# Minibinder variants against a Vibrio OGFr domain protein

The target was the opioid growth factor receptor (OGFr) conserved domain-containing protein from Vibrio.

Target sequence: MKTVCQFMLGLEPDHKGRRIEQIWALDSFWLEYDHEYIQWLFPIDTPSRFHSHSPIACQSTQDYFCACEVLREAQLHSLGMMLDFFGMRFFGNSIVPKEDLNMRDHSWLKATDHNHLRISRIIRSLALLGQLELSQTFQMAMLKAAREQGEVNEETLGYWRQANLIEEMISE

Starting binder sequence: GGRMDDIKSMVKYMRRAPAQEVRDELAYAEWHFPMAEDKSARAFLRLILKELRIILPEKEARDARNQ

Computed backbone of the complex, before any changes:
Amino acid sequence: MKTVCQFMLGLEPDHKGRRIEQIWALDSFWLEYDHEYIQWLFPIDTPSRFHSHSPIACQSTQDYFCACEVLREAQLHSLGMMLDFFGMRFFGNSIVPKEDLNMRDHSWLKATDHNHLRISRIIRSLALLGQLELSQTFQMAMLKAAREQGEVNEETLGYWRQANLIEEMISE
Amino acid sequence: GGRMDDIKSMVKYMRRAPAQEVRDELAYAEWHFPMAEDKSARAFLRLILKELRIILPEKEARDARNQ
Repeated sequence: MKTVCQFMLGLEPDHKGRRIEQIWALDSFWLEYDHEYIQWLFPIDTPSRFHSHSPIACQSTQDYFCACEVLREAQLHSLGMMLDFFGMRFFGNSIVPKEDLNMRDHSWLKATDHNHLRISRIIRSLALLGQLELSQTFQMAMLKAAREQGEVNEETLGYWRQANLIEEMISE
Repeated sequence: GGRMDDIKSMVKYMRRAPAQEVRDELAYAEWHFPMAEDKSARAFLRLILKELRIILPEKEARDARNQ
């Protein structure tokens, strides 16, 4: 079983020696500042040229996530943490803004912000890892909130719209 | 863990990381600092910068001796 799957199960740490439960306990400062935890929580199918420790959502990893509810539940928990950080929350089968969503406290609503890449990664990782419906729900909620309460650049919104378009799915 | 425990964990990792990774982290922290509008966040970034500015010269001196 791949290292990233063992990390998701809480069995092995990330490359910095942190178990997933420790990452779930990070406060908003560390969630904003740390630029590597997101790659372990939401692996994607391409290597990072700038983050050599980034785990890859290879086909074996994707197959394990499709077959194992515990892996998907861990990623859902991580999404819940990121939603709270973004000023969003679950509401039944939907994702909606919290009442305190605002541009000062949630900088991802600004025209440019490094969280825009994190949002794109979350959308893609969920789709790759057997959670396409959740990916689409998150994507739609973030696009809606960005248009209604934010100033996010159209180029970035375009990236979010395309992030869960996996090559195999496009050919259909 | 609180923020101080997380700083200690980062320092522990950076002491064993390659010098280039410490250089990259220092550049990132310096880039991030002016963007932090919250006083508490800025204070923690100062602590991070202080630690990285101690670690990096120690690693560069070690690397120079091992060449």

All structures and binding effects described here were computed, and would need experiments to confirm them.

## 1. E25L

Glu25, on the binder's second helix, formed hydrogen bonds with target Tyr33 and His35. With E25L in place, the binder was predicted to underperform the starting design, which remained the incumbent. The mutant could not be placed reliably on the target. Leucine's side chain cannot form hydrogen bonds, so losing these polar links was the likely cost.

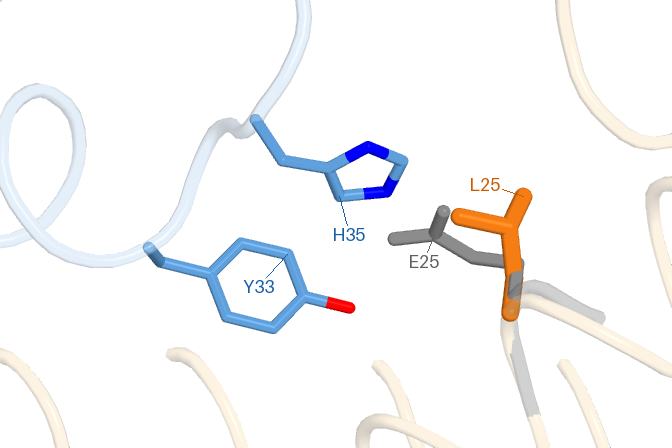
E25L laid onto the earlier design's pose, with the old side chain in gray, the new one in orange, and target Tyr33 and His35 in blue. Only one of the repeated predictions is pictured each time, with dashes for its possible hydrogen bonds; a bond that most other predictions lack is treated as absent in the text.

## 2. D6E

Asp6, on the binder's first helix, rested against target Trp30. If D6E were built in, the target was expected to find the binder an essentially unchanged partner, so Asp6 stayed. Glu6 still met Trp30 and also reached target Leu26. The extra methylene extended the side chain without changing its charge, but the added contact seemed to be worth little.

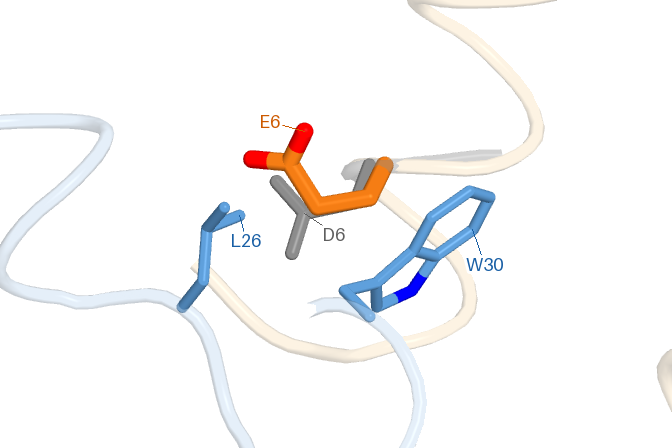
D6E beside target Leu26 and Trp30.

## 3. D6W

D6W replaced the same aspartate beside target Trp30 with a bulky aromatic residue. Taken alone, this mutation was predicted to loosen binding, and it was set aside. No dependable binding geometry emerged. Since glutamate had been tolerated, the indole may have been too large, or the position may have preferred an acidic side chain.

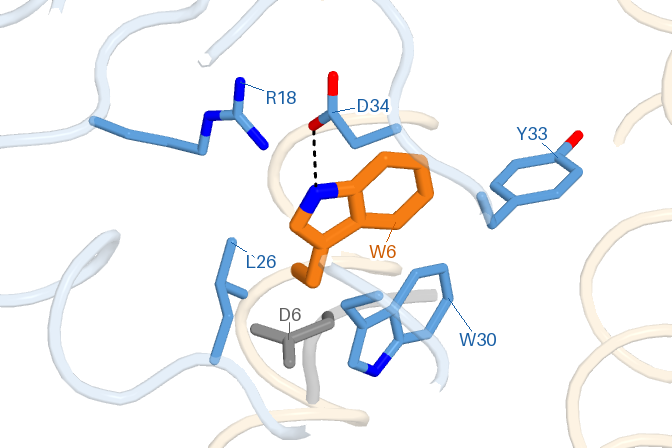
D6W with target Arg18, Leu26, Trp30, Tyr33 and Asp34.

## 4. I48L

Ile48, on the binder's third helix, lay against the target's aromatic cluster of Phe29, Trp30 and Tyr33. Predicted affinity for the I48L mutant went down, and Ile48 was retained. The modelled complex was too uncertain to assign contacts. Leucine has the same volume as isoleucine but branches farther from the backbone, which suggested that shape mattered here as well as hydrophobicity.

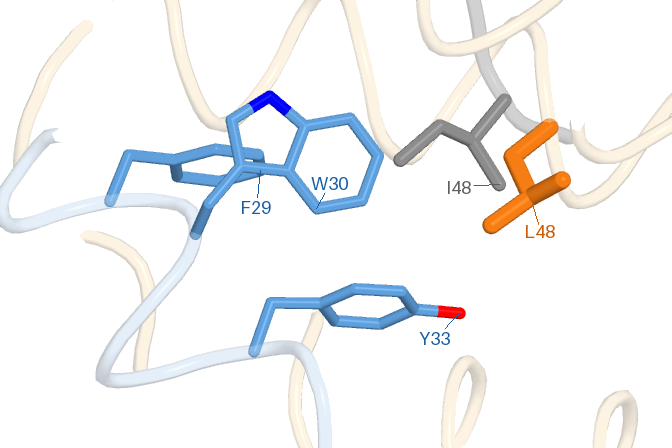
I48L with target Phe29, Trp30 and Tyr33.

## 5. H32F

His32, on the binder's second helix, touched target Glu32 and Tyr33. With H32F in place, the binder was predicted to outbind the incumbent by a wide margin, and this mutant became the new incumbent. Phe32 touched the same target residues. A more hydrophobic ring probably suited the tyrosine ring and the aliphatic part of the glutamate, while avoiding the cost of stripping water from histidine's nitrogens.

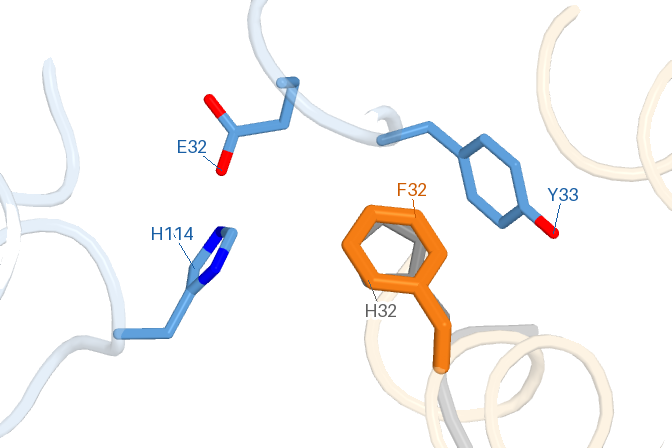
H32F with target Glu32, Tyr33 and His114.

## 6. E25D

On the H32F background, E25D shortened the binder glutamate that hydrogen-bonded to target Tyr33 and His35. If this mutation were introduced, the target was expected to find a far looser partner, and Glu25 was kept. The mutant had no well-defined position on the target. Aspartate preserved the charge, so its shorter reach toward those side chains was the probable cause.

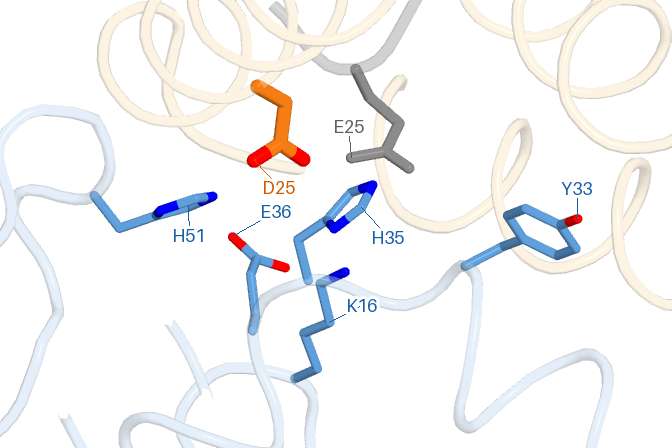
E25D with target Lys16, Tyr33, His35, Glu36 and His51.

## 7. E21I

Glu21, on the binder's second helix, hydrogen-bonded to target His53 but also sat near the like charge of target Glu36. On its own, E21I was predicted to make binding much less tight than the incumbent's, and it was dropped. The resulting complex could not be modelled with confidence. Any relief of repulsion was apparently outweighed, perhaps by losing the hydrogen bond and putting a hydrophobic group in polar surroundings.

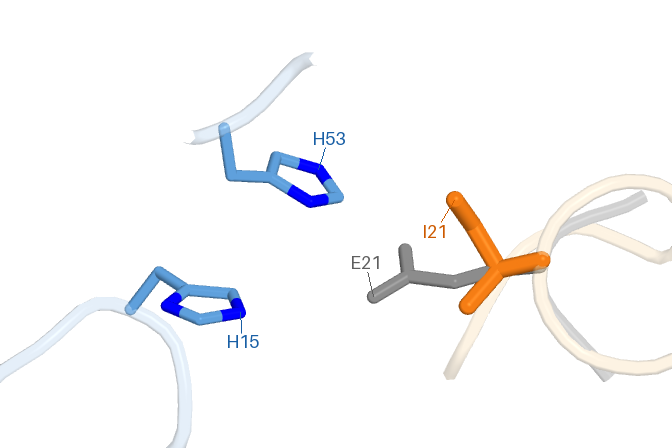
E21I with target His15 and His53.

## 8. E25Q

E25Q exchanged the binder carboxylate facing target Tyr33 and His35 for a neutral amide of similar length. Predicted affinity fell sharply, leaving the incumbent in place. Again the mutant lacked a trustworthy bound arrangement. Glutamine can form hydrogen bonds, but its amide is a weaker acceptor than a carboxylate. Together with the leucine and aspartate mutants, this suggested that position 25 needed both the charge and the length of glutamate.

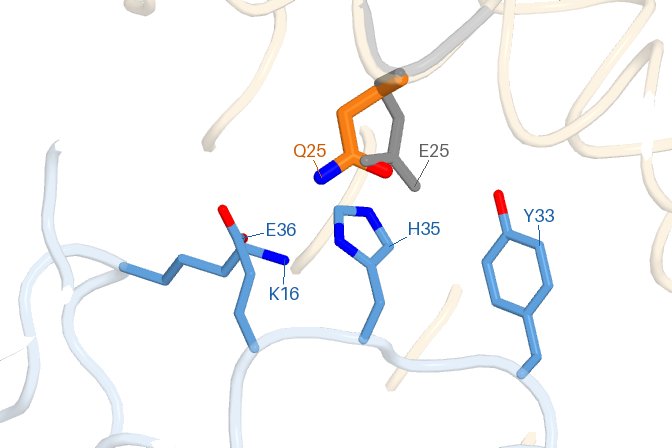
E25Q laid onto the earlier design's pose, with target Lys16, Tyr33, His35 and Glu36.

## 9. Y13Q

Tyr13, on the incumbent's first helix, leaned on target His15 and Lys16. With Y13Q in place, the binder was predicted to fall far short of the incumbent, so the tyrosine stayed. Gln13 kept contact with Lys16 but not His15, and a backbone hydrogen bond between binder Arg3 and target Trp30 also disappeared. A flexible amide probably could not replace the broad surface of a ring.

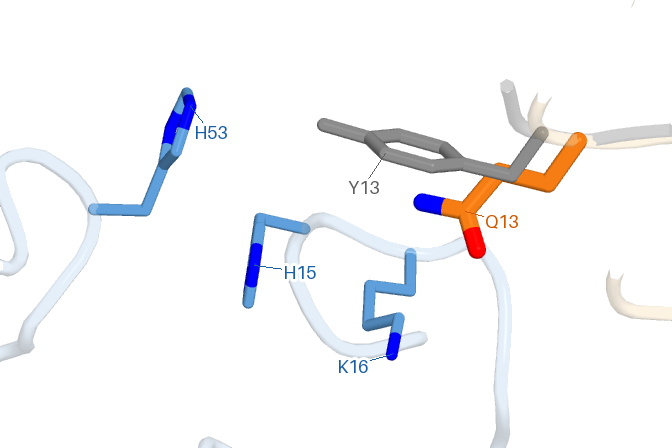
Y13Q with target His15, Lys16 and His53.

## 10. E21T

E21T put a small polar residue in place of the binder glutamate that bonded to target His53 near target Glu36. If it were engineered in, the target was expected to find the binder a looser partner, and it was not carried forward. Thr21 made no consistent contact with the target, although binder Glu37 gained a salt bridge to target Lys110. Threonine was probably too short to reach His53. Like isoleucine, it is also beta-branched and less suited to a helix than glutamate.

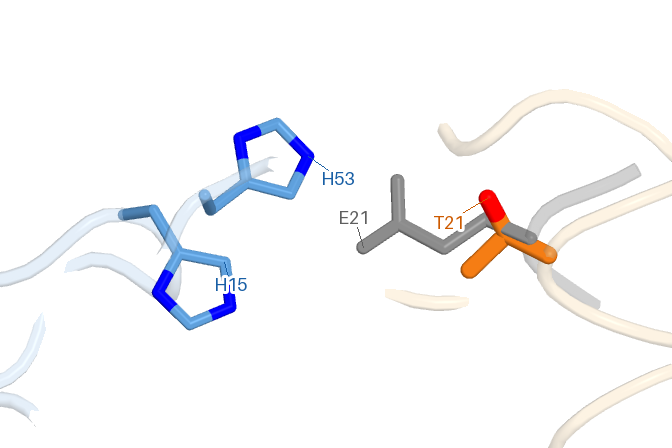
E21T with target His15 and His53.

## 11. R3M

Arg3, on the binder's first helix, formed a salt bridge with target Asp27, lay along target Phe29 and Trp30, and shared a backbone hydrogen bond with Trp30. Taken alone, the R3M mutant was predicted to bind far less tightly than the incumbent, and it was rejected. Met3 preserved the aromatic contacts but lost the salt bridge and the hydrogen bond. Methionine seemed able to mimic arginine's aliphatic stem, but offered no substitute for its charged tip.

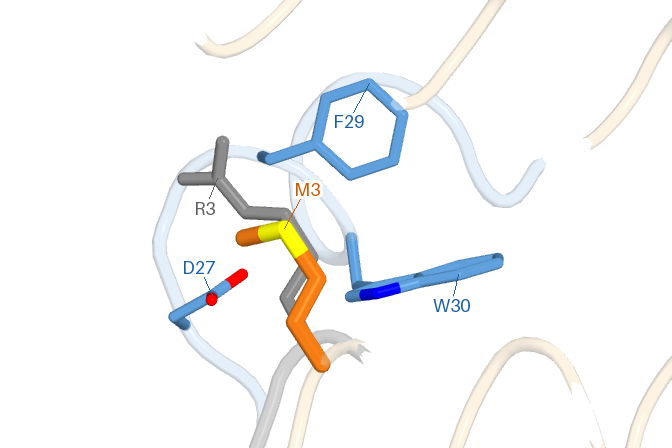
R3M with target Asp27, Phe29 and Trp30.

## 12. Y13F

Y13F removed only the hydroxyl from the binder ring that rested on target His15 and Lys16. Predicted affinity went down, and Tyr13 again stayed. Phe13 touched the same residues, so the contacts did not explain the decline. Tyr13 had hydrogen-bonded to target His53 in the starting design, hinting at a polar role for the hydroxyl, but that bond was not evident in the incumbent. The milder penalty than with glutamine suggested that the ring itself also contributed.

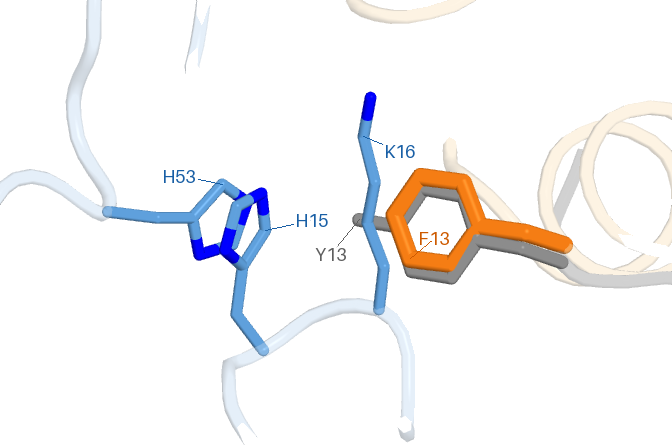
Y13F with target His15, Lys16 and His53.

## 13. F44M

Phe44, on the incumbent's third helix, sat against target Phe29 and Trp30. With F44M in place, the binder was predicted to outbind the incumbent and replaced it, now carrying H32F and F44M. Met44 had the same neighbors, so no new contact accounted for the gain. Its flexible thioether chain may have fitted around the target's rings more easily than another rigid ring could.

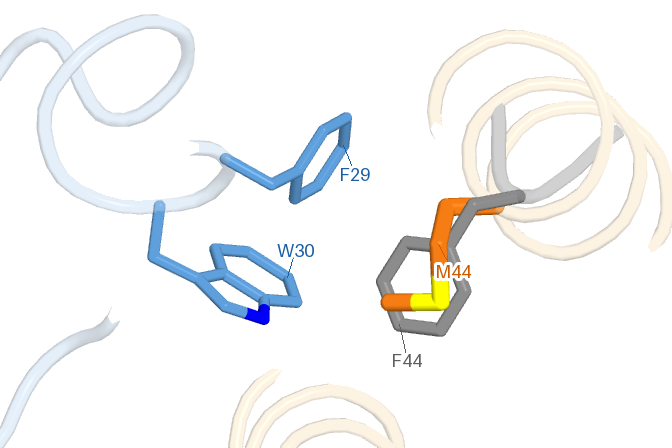
F44M beside target Phe29 and Trp30.

## 14. M14Y

Met14, on the binder's first helix, had no lasting contact with the target. If M14Y were added, the target was expected to find a tighter partner, and the mutation joined H32F and F44M in the incumbent. Tyr14 lay against target Lys16 and hydrogen-bonded to it, while binder Glu21 was no longer close to the like charge of target Glu36. Tyrosine plausibly suited lysine by offering a ring for its hydrocarbon chain and a hydroxyl for polar contact. Reduced repulsion may also have helped.

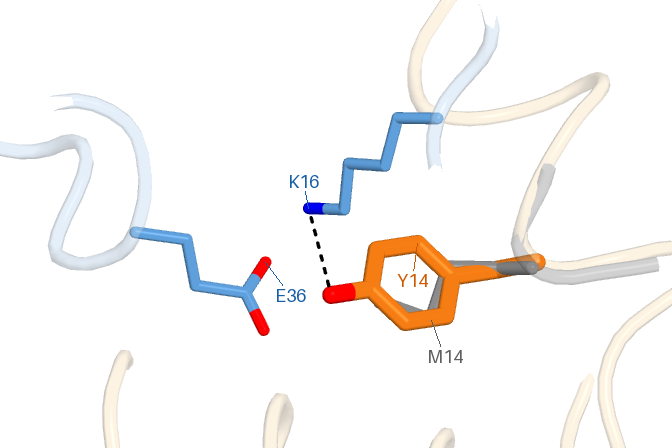
M14Y with target Lys16 and Glu36.

## 15. Y28F

Tyr28, on the binder's second helix, nestled against target Tyr33 and His35 and hydrogen-bonded to the backbone of Tyr33. By itself, Y28F was predicted to weaken binding greatly, and the incumbent stood. Phe28 kept the ring contacts without the hydrogen bond, and binder Tyr14 no longer lay against target Lys16. So large an effect from removing a hydroxyl suggested that the bond to the backbone helped hold the binder in register.

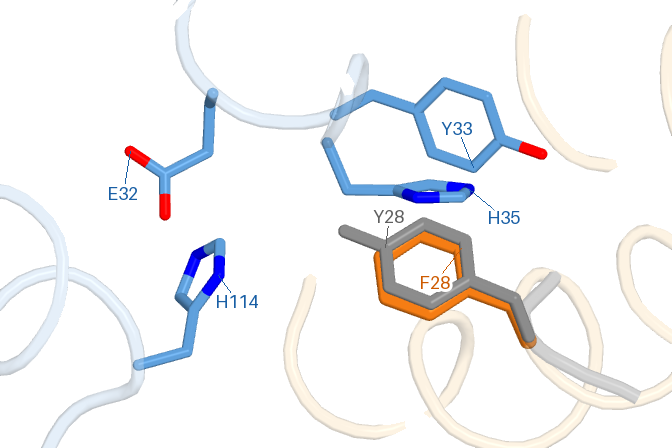
Y28F with target Glu32, Tyr33, His35 and His114.

## 16. Y28S

Y28S kept a hydroxyl at this binder position but removed the ring that met target Tyr33 and His35. Predicted affinity dropped steeply, so Tyr28 was retained. Ser28 only grazed His35 and made no bond to the Tyr33 backbone. Binder Asp6 gained a hydrogen bond to target Trp30, but binder Tyr14 again lost its packing against target Lys16. The hydroxyl apparently served only when a ring held it far enough out.

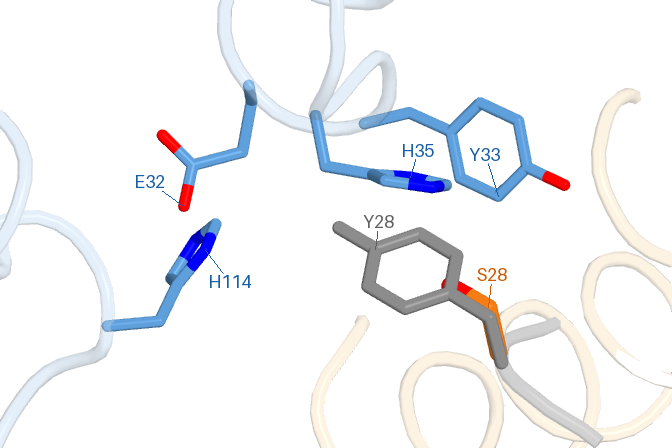
Y28S with target Glu32, Tyr33, His35 and His114.

## 17. I7F

Ile7, on the binder's first helix, touched target Trp30. With I7F in place, the binder was predicted to bind more tightly than the incumbent, and the mutation was adopted. Phe7 still met Trp30, while binder Arg3 gained packing against that tryptophan and binder Asp6 against target Leu26. The larger ring may have covered the indole better and settled the neighboring part of the helix onto the target.

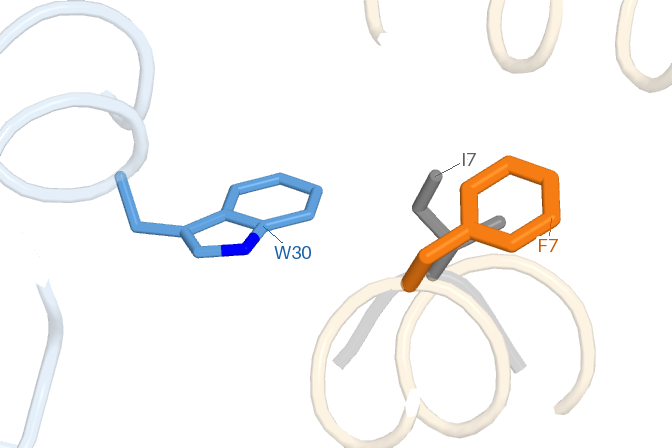
I7F beside target Trp30.

## The resulting design and the target's preferences

The best design overall combined I7F, M14Y, H32F and F44M. It was predicted to bind far better than the starting design, and its interface was modelled with confidence.

Final binder sequence: GGRMDDFKSMVKYYRRAPAQEVRDELAYAEWFFPMAEDKSARAMLRLILKELRIILPEKEARDARNQ

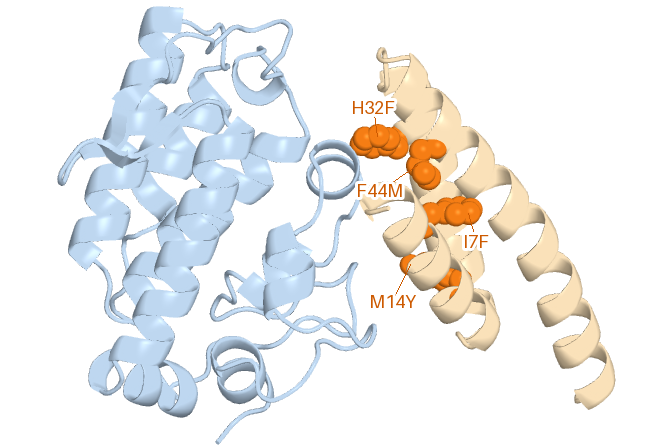
The final complex, with the target in pale blue, the binder in pale orange, and the side chains changed by I7F, M14Y, H32F and F44M as orange spheres.

The predictions favored a closely fitted hydrophobic cover for target Phe29, Trp30 and Tyr33. On the binder, that meant phenylalanine at positions 7 and 32, methionine at 44 and isoleucine at 48. Binder Met10, Ala29, Ala41 and Leu45 completed this surface but were never varied. Fit seemed to matter more than bulk, since a phenyl ring was preferred at position 7 but not at 44.

Around that core, the predictions favored precise polar partners. Binder Arg3 paired with target Asp27, binder Glu21 with target His53, and binder Glu25 with target Tyr33 and His35. Tyrosine, with both ring and hydroxyl, was preferred at binder position 28, where it reached the target backbone, and at 13 and 14, beside target Lys16. Binder position 6 accepted either acidic residue.

The changes to avoid, on these predictions, were neutralizing binder Arg3, Glu21 or Glu25, shortening Glu25, removing the ring or hydroxyl from Tyr13 or Tyr28, and placing tryptophan at position 6 or leucine at 48.